Shaping a minibinder for a helix-turn-helix domain

The target was a helix-turn-helix DNA binding domain. The site was a largely hydrophobic stretch of helical surface, with a loop running along one side.

Target sequence: MTTTHVHVYRESREARNKRIAITAIDLLTRIVAGDISDPAAALARFHQERINEHVYWTQPSTMPYDPDQWLTANEMAEIADVEPGTVQKWNHRGYITSSEAHDGTKLYNVGEVNRLLAKRQRRQD

The starting minibinder, 82 residues long: DDAIAKEIFRLLFIVFEIIDEEYFETFRELFKKGDKDALKEFIKKKLEETKDSFTKRLFKVFEYVFDYLKDNGFNFWDFFND

In silico complex, binder last:
Amino acid sequence: MTTTHVHVYRESREARNKRIAITAIDLLTRIVAGDISDPAAALARFHQERINEHVYWTQPSTMPYDPDQWLTANEMAEIADVEPGTVQKWNHRGYITSSEAHDGTKLYNVGEVNRLLAKRQRRQD
Amino acid sequence: DDAIAKEIFRLLFIVFEIIDEEYFETFRELFKKGDKDALKEFIKKKLEETKDSFTKRLFKVFEYVFDYLKDNGFNFWDFFND
Repeated sequence: MTTTHVHVYRESREARNKRIAITAIDLLTRIVAGDISDPAAALARFHQERINEHVYWTQPSTMPYDPDQWLTANEMAEIADVEPGTVQKWNHRGYITSSEAHDGTKLYNVGEVNRLLAKRQRRQD
Repeated sequence: DDAIAKEIFRLLFIVFEIIDEEYFETFRELFKKGDKDALKEFIKKKLEETKDSFTKRLFKVFEYVFDYLKDNGFNFWDFFND
């Protein structure tokens, strides 16, 4: 970005995410106060406005699974579209937890992976 | 109905993680345990301590939504297992 005296500011990721969070809270406040006649339509418009600015992480998860489900690294890798080793590295680095199946197989939580993926998407401009 | 309440809570938790990542996991763990008294105490403490008006509004919305679900007989713990 070269300097000019005309300020064309590109929002930082942090500023954008905070603006979106403020917008969401304003909407949710009005919904719970009963000030919106069609909350489903208002939420859909909120998500579409985010899509129009190329932000996709406000939408409901599109992964067809239970966030309380625990999967092997191979199963998780398939639904998350990553390598199984990536899931294991996430666990090693402390980004997600592991559990143990009755046979000793390591399992990883769907909800944790979903939140990790959503957080990574929010950091992309 | 329940679909709208689920979407409200889902979006609130996303917003919470963005705004207050430091305390998000603490709140989420209390929520998972179903410890309603600890959650109410956490919210009350954050409302008293926080000077940021936006963070205060976040916790007020959680209070309003909890009251709404309770008044309508919704088991909000099952709600967050989705």

The binder's first helix lay across the site, setting I8, L11, I14, V15 and I18 against target residues such as A21, L28, F46 and W57. Its fourth helix followed the target from A21 to V32. A script chose the replacements, making each variant from the working design, the best one up to that point. Nothing was measured in a lab: every structure and outcome here is a computed prediction.

The first variant was R10S/R57K/N81P. Binder R10 had hydrogen bonded to the backbone of target T58 and Q59, R57 had met target I25 and D26, and N81 had touched target D68. The predicted effect on binding was unfavorable. The binder shifted, and although K57 kept a salt bridge to target D26, S10 and P81 only grazed the target. Serine was probably too short to reach the loop.

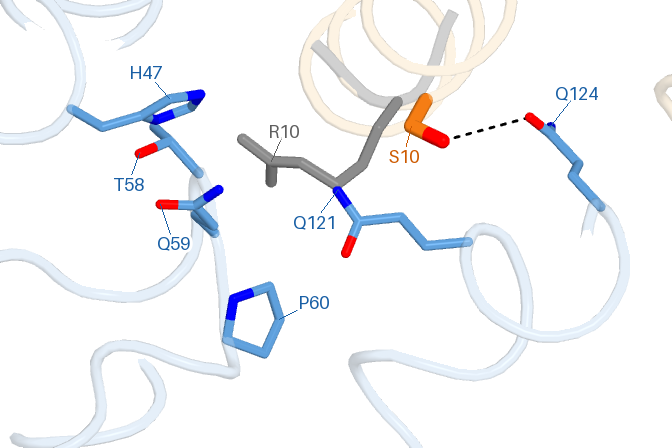
R10S near target T58, Q59 and P60, with the old side chain gray, the new one orange and target residues blue. Here and below, any dashes link polar atoms that lie close in one sampled model; the text goes by what most predictions agree on, which may be fewer bonds.

E17D/V61Y/D82K changed a salt bridge partner of target R122, a valine against target L28 and T29, and a terminal residue brushing target P67. The modelled grip loosened sharply. In a shifted pose, D17 paired with target R115 and R122, Y61 lay on target I25 and D26, and binder R57 lost its salt bridge. The bulky tyrosine may have displaced the fourth helix.

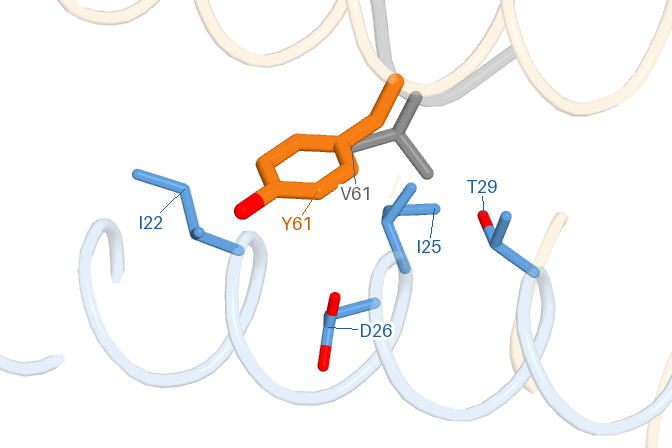
V61Y with target I25, D26 and T29, the old binder overlaid on the new pose.

Next came E7P/E21W. Binder E7 had rested on target L43 and hydrogen bonded to target H47, while E21 had paired with target K119. This form was predicted to hold far less tightly, and it could not be placed reliably. Proline lacks both glutamate's polar tip and a backbone amide hydrogen, so it may have harmed the contact and the helix together.

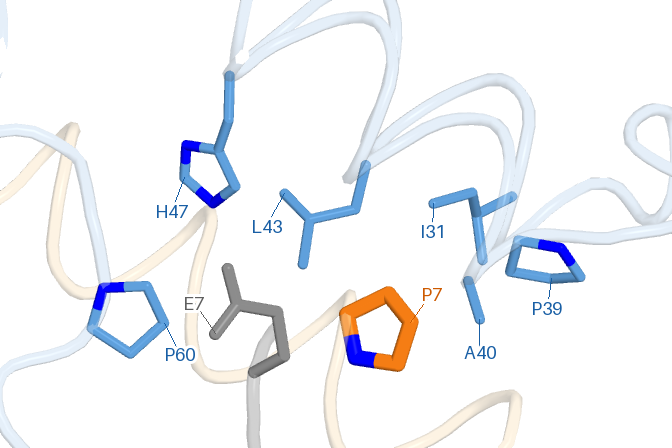
E7P beside target L43 and H47.

R28K/N81P replaced an arginine near the like charge of target R115 and the asparagine on target D68. The computed verdict on binding was neutral, and the starting design stayed. Neither new residue made a lasting contact, and binder I4 slipped off target P39. The contact with target D68 thus seemed dispensable.

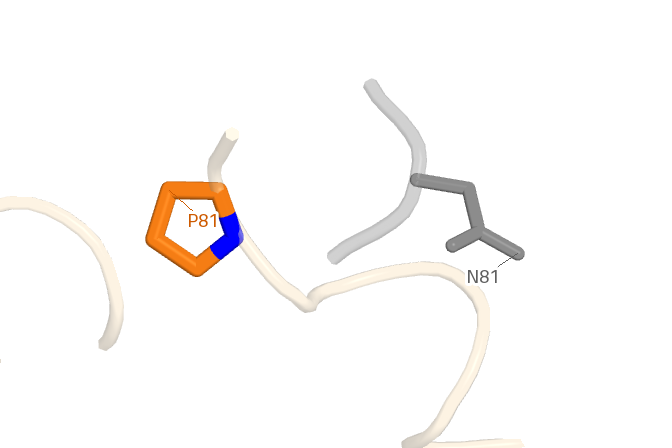
N81P, the old binder overlaid on the new pose, with no target residue near enough to draw.

In R57F/Y64V/D82L, the old arginine had met target I25 and D26, the tyrosine had covered target V32, and the aspartate had skimmed target P67. The predicted grip weakened greatly, leaving no dependable pose. Removing a salt bridge while shrinking an aromatic side chain could have freed the fourth helix at both points.

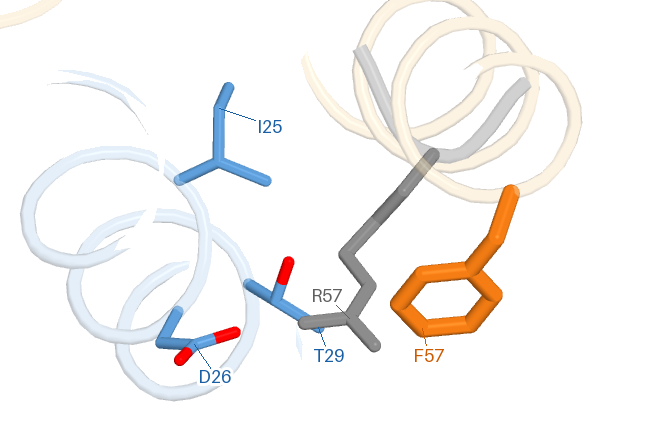
R57F with target I25, D26 and T29, the variant overlaid on the earlier pose.

R10S/R28K/N81P altered the arginine bonded to the target loop, along with the residues near target R115 and D68. This binder was expected to grip less tightly. None of the new side chains held a steady contact. Because R28K/N81P alone had been neutral, the comparison pointed to R10S, most likely through the loss of its hydrogen bonds to the loop backbone.

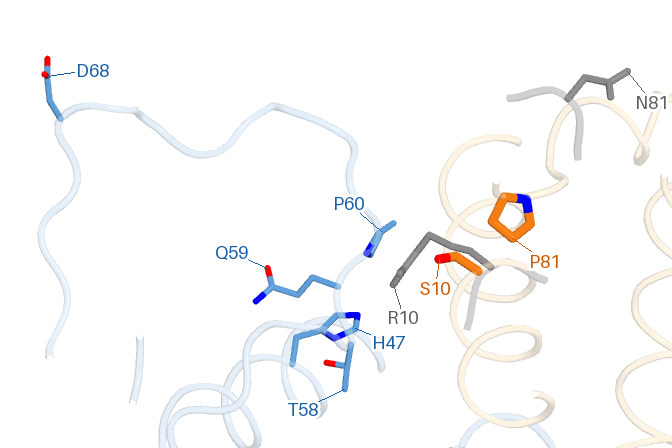
R10S and N81P with target T58, Q59, P60 and D68.

R10G/E17K/R28K changed the same loop-binding arginine, the glutamate paired with target R122 and the arginine near target R115. The binding prediction was strongly unfavorable, with no clear placement on the target. Glycine offers the loop no side chain and tends to weaken helices, and K17 may also have been repelled by target R122.

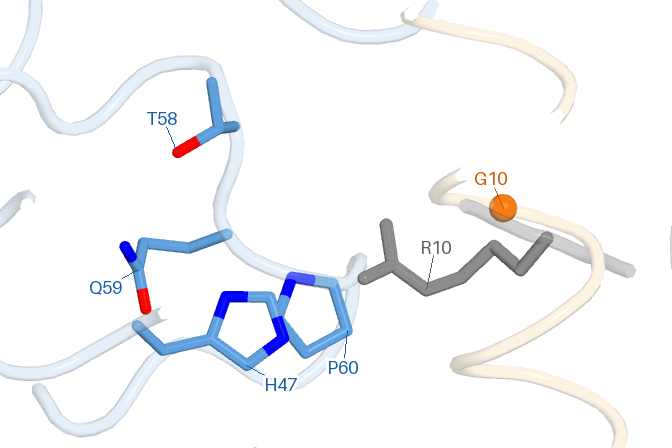
R10G beside target T58, Q59 and P60.

V15F/R57Y/V65I replaced a valine on target A21 and I25, the salt bridge partner of target D26, and a valine just reaching target V32. The computed grip slackened severely, and no trustworthy pose emerged. Phenylalanine may have been too large for the middle of the interface, though the missing charge at binder position 57 could also have mattered.

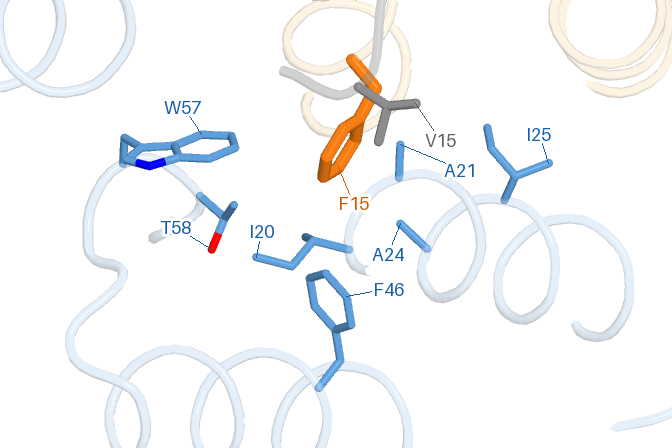
V15F among target A21, A24, I25 and F46.

E7Q/R10V exchanged the first helix's hydrogen bonding residues, which had engaged target H47 and the backbone of target T58 and Q59. This form was modelled as holding much less tightly, and its position was uncertain. Glutamine can still hydrogen bond but a valine side chain cannot, making R10V the likelier cause, although the two were not separated.

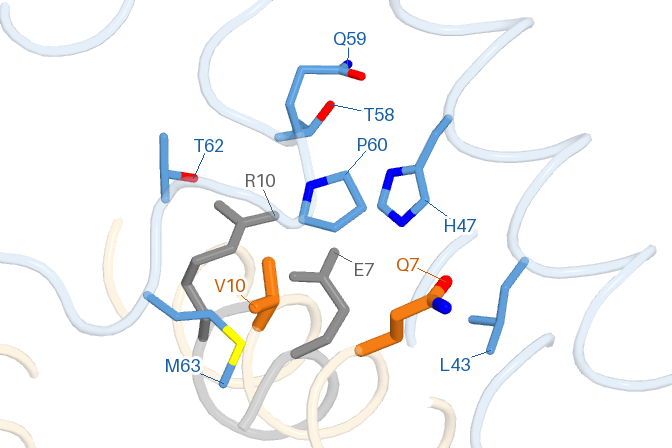
R10V and E7Q with target L43, H47, T58 and Q59.

In E7Y/E17V/L58R, the original side chains had contacted target L43 and H47, target R122 and target I25, respectively. The call on predicted binding was heavily unfavorable. With no reliable complex to inspect, one plausible reading is that arginine put a charge on a hydrophobic patch while tyrosine fitted poorly beside the target histidine.

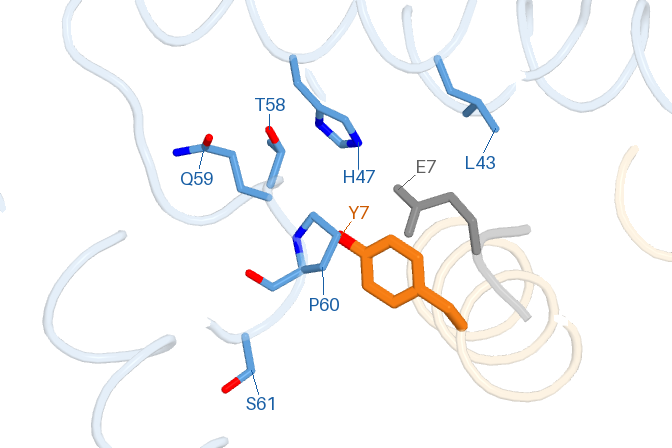
E7Y near target L43, H47 and P60, the variant overlaid on the earlier pose.

F54Y/Y64W swapped two aromatics on the fourth helix, one lying on target A21, I22 and I25 and the other on target V32. The predicted grip tightened, and this became the working design. Y54 kept target I22 and I25, and W64 stayed on target V32. Binder I19 gained contact with target I25 as binder L58 drew back from it. The broader tryptophan ring may have covered the valine better, but either replacement could have been responsible.

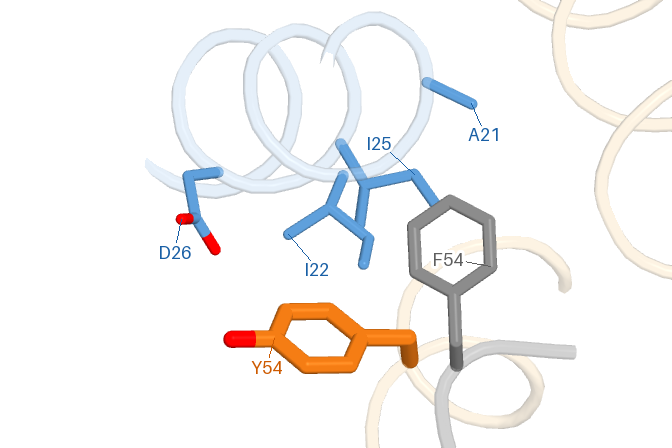
F54Y with target A21, I22, I25 and D26.

E25L/Y54L then changed a glutamate with no lasting target contact and the new tyrosine on target I22 and I25. This form was predicted to grip about as tightly, and was not kept. Binder L25 stayed clear of the target, while L54 met the same isoleucines, suggesting that a ring was optional there. Binder L58 regained target I25, and E17 lost its salt bridge to target R122.

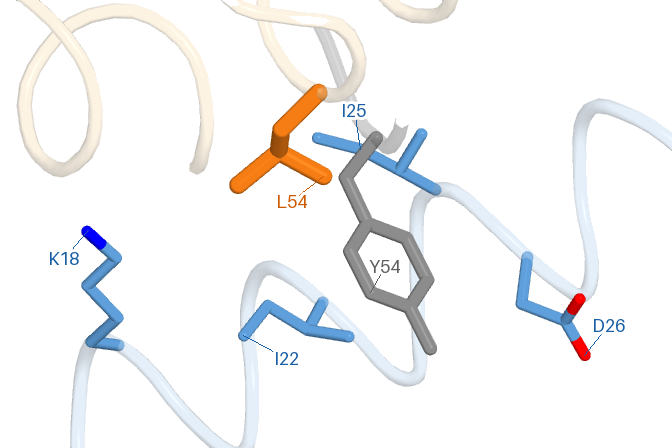
Y54L beside target I22 and I25.

E7V/W64V put valines in place of the glutamate at target L43 and H47 and the tryptophan on target V32. Its computed effect on binding was very unfavorable, and no convincing pose was found. Valine could neither hydrogen bond to the histidine nor match tryptophan's surface, and both losses may have contributed.

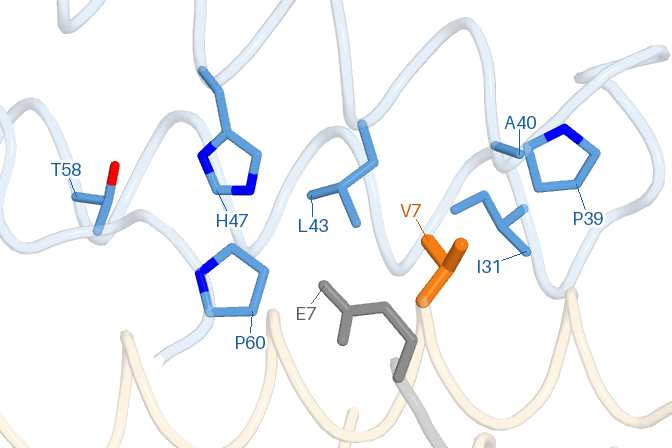
E7V near target L43 and H47.

L12A/R57K/L58T replaced a leucine on target L28, the arginine on target I25 and D26, and a leucine now only grazing target I25. The modelled grip grew firmer, so all three joined F54Y/Y64W in the working design. A12 made only glancing contact, K57 preserved both the packing and the salt bridge, and binder T58 settled on target I25. Binder I8 also reached target I31 and V32, while the E17 salt bridge disappeared. Smaller side chains perhaps let the helices sit closer, though no single replacement could be credited.

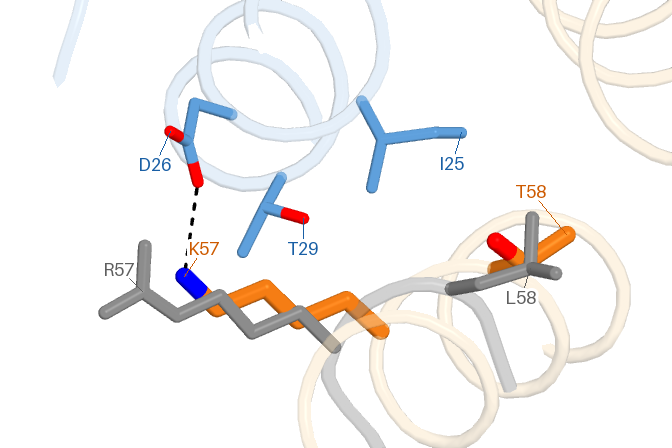
R57K and L58T with target I25, D26 and T29.

R10S/I19L/W64V changed the arginine on the target loop, an isoleucine on target A21 and I25, and the tryptophan on target V32. This binder was expected to hold far less tightly. The pose moved and S10 lacked the loop hydrogen bonds. L19 retained only target A21, although V64 still met target V32. The known cost of R10S was probably compounded by thinner packing, and the return of binder E17's salt bridge did not make up for it.

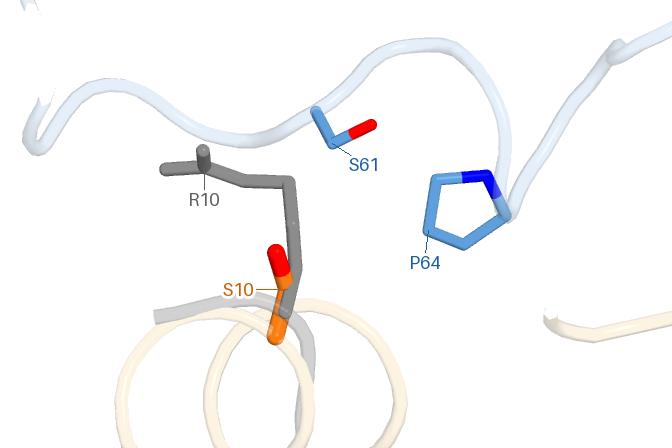
R10S with target S61 and P64, the old binder overlaid on the new pose.

E7T/I8W/I14S fell entirely in the first helix. E7 had met target L43 and H47, I8 target L28, I31 and V32, and I14 target W57 and T58. The forecast for binding was strongly unfavorable, and the binder found no definite position. Tryptophan may have crowded a snug patch while the small polar residues left gaps on either side.

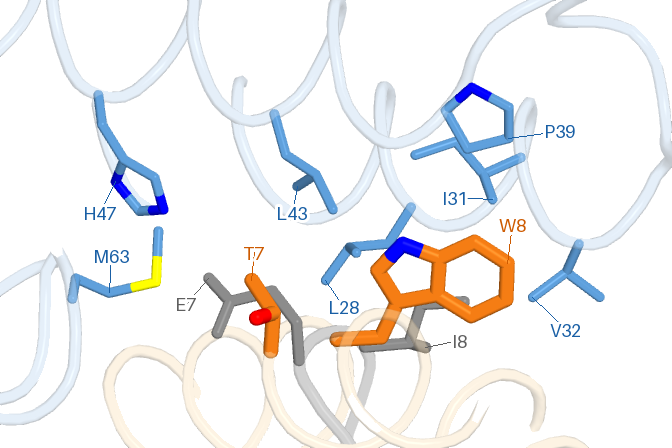
I8W and E7T with target L28, I31, V32 and H47.

I8N/R10K/I18Y altered that same binder I8, the loop-binding arginine, and an isoleucine nestled among target N17, K18, A21 and W57. The predicted grip loosened greatly. In the shifted pose, N8 kept only target L28, K10 merely brushed target P60, and Y18 held only target N17 and W57. Hydrophobic contact shrank, and lysine's charge apparently could not stand in for arginine's hydrogen bonding geometry.

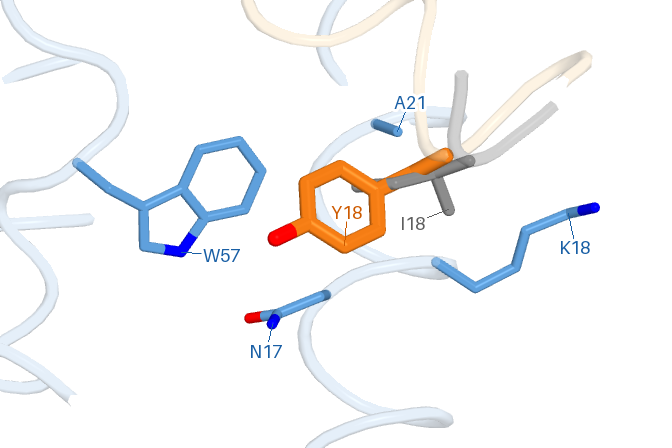
I18Y among target N17, K18, A21 and W57.

In L11K/I19L/V61F, the old leucine had lain against target A24, L28 and F46, the isoleucine against target A21 and I25, and the valine against target L28 and V32. This form was computed to bind much more weakly, with no credible pose. Burying lysine in the hydrophobic center was probably costly, and phenylalanine, like the earlier tyrosine, may have been too big for binder position 61.

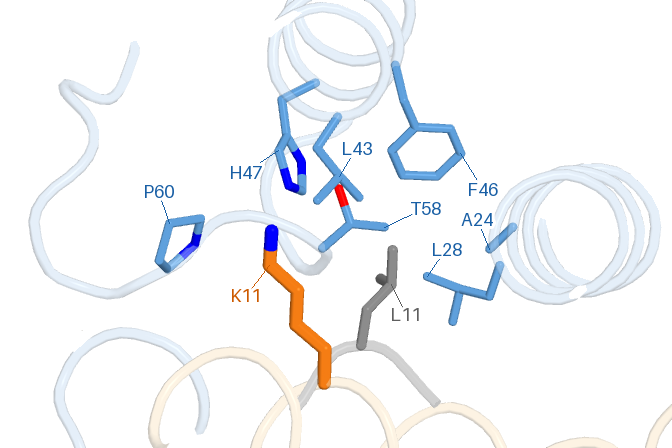
L11K with target A24, L28 and F46, the variant overlaid on the earlier pose.

V15A/I19L changed two residues that shared target A21 and I25, with the valine also reaching target A24. The predicted call on binding was unfavorable. A15 no longer reached target A24 and L19 lost target I25, although binder Y54 picked up target D26. Both replacements seemed to fill the surface less completely.

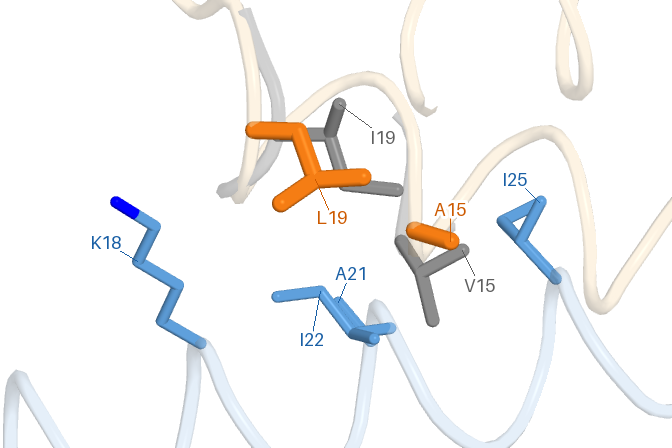
V15A and I19L with target A21, I22 and I25, the old binder overlaid on the new pose.

The best design overall carried L12A/F54Y/R57K/L58T/Y64W. It was predicted to bind far better than the starting design, with a confidently modelled interface.

Its sequence: DDAIAKEIFRLAFIVFEIIDEEYFETFRELFKKGDKDALKEFIKKKLEETKDSYTKKTFKVFEWVFDYLKDNGFNFWDFFND

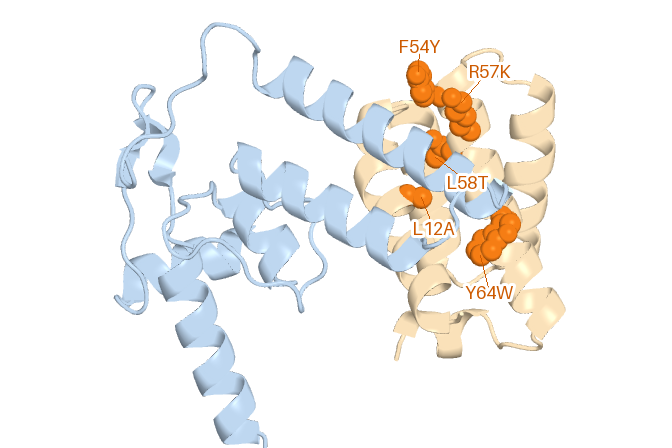
The final complex, with the target pale blue, the binder pale orange and side chains that differ from the start as orange spheres.

The predictions favored a first helix with a stripe of medium-sized hydrophobic side chains: I4 on target P39 and A40, I8 and L11 around target L28, I14 and I18 on target W57, and V15 and I19 over target A21 and I25. Beside that stripe, they favored glutamate at binder position 7 for target H47 and arginine at position 10 for the target loop backbone. The arginine had the most direct support, since most other replacements could be judged only in groups.

On the fourth helix, they favored a sizable, mostly nonpolar residue at 54, a positive charge at 57 facing target D26, compact side chains at 58 and 61, and a large aromatic at 64 over target V32. Alanine sufficed at binder position 12, and the outlying contacts with target D68 and R122 appeared optional. The changes to avoid, on these predictions, were charges in the hydrophobic patch, proline within the first helix, bulky rings at binder positions 8, 15, 18 or 61, and anything that gave up the hydrogen bonds to the target loop.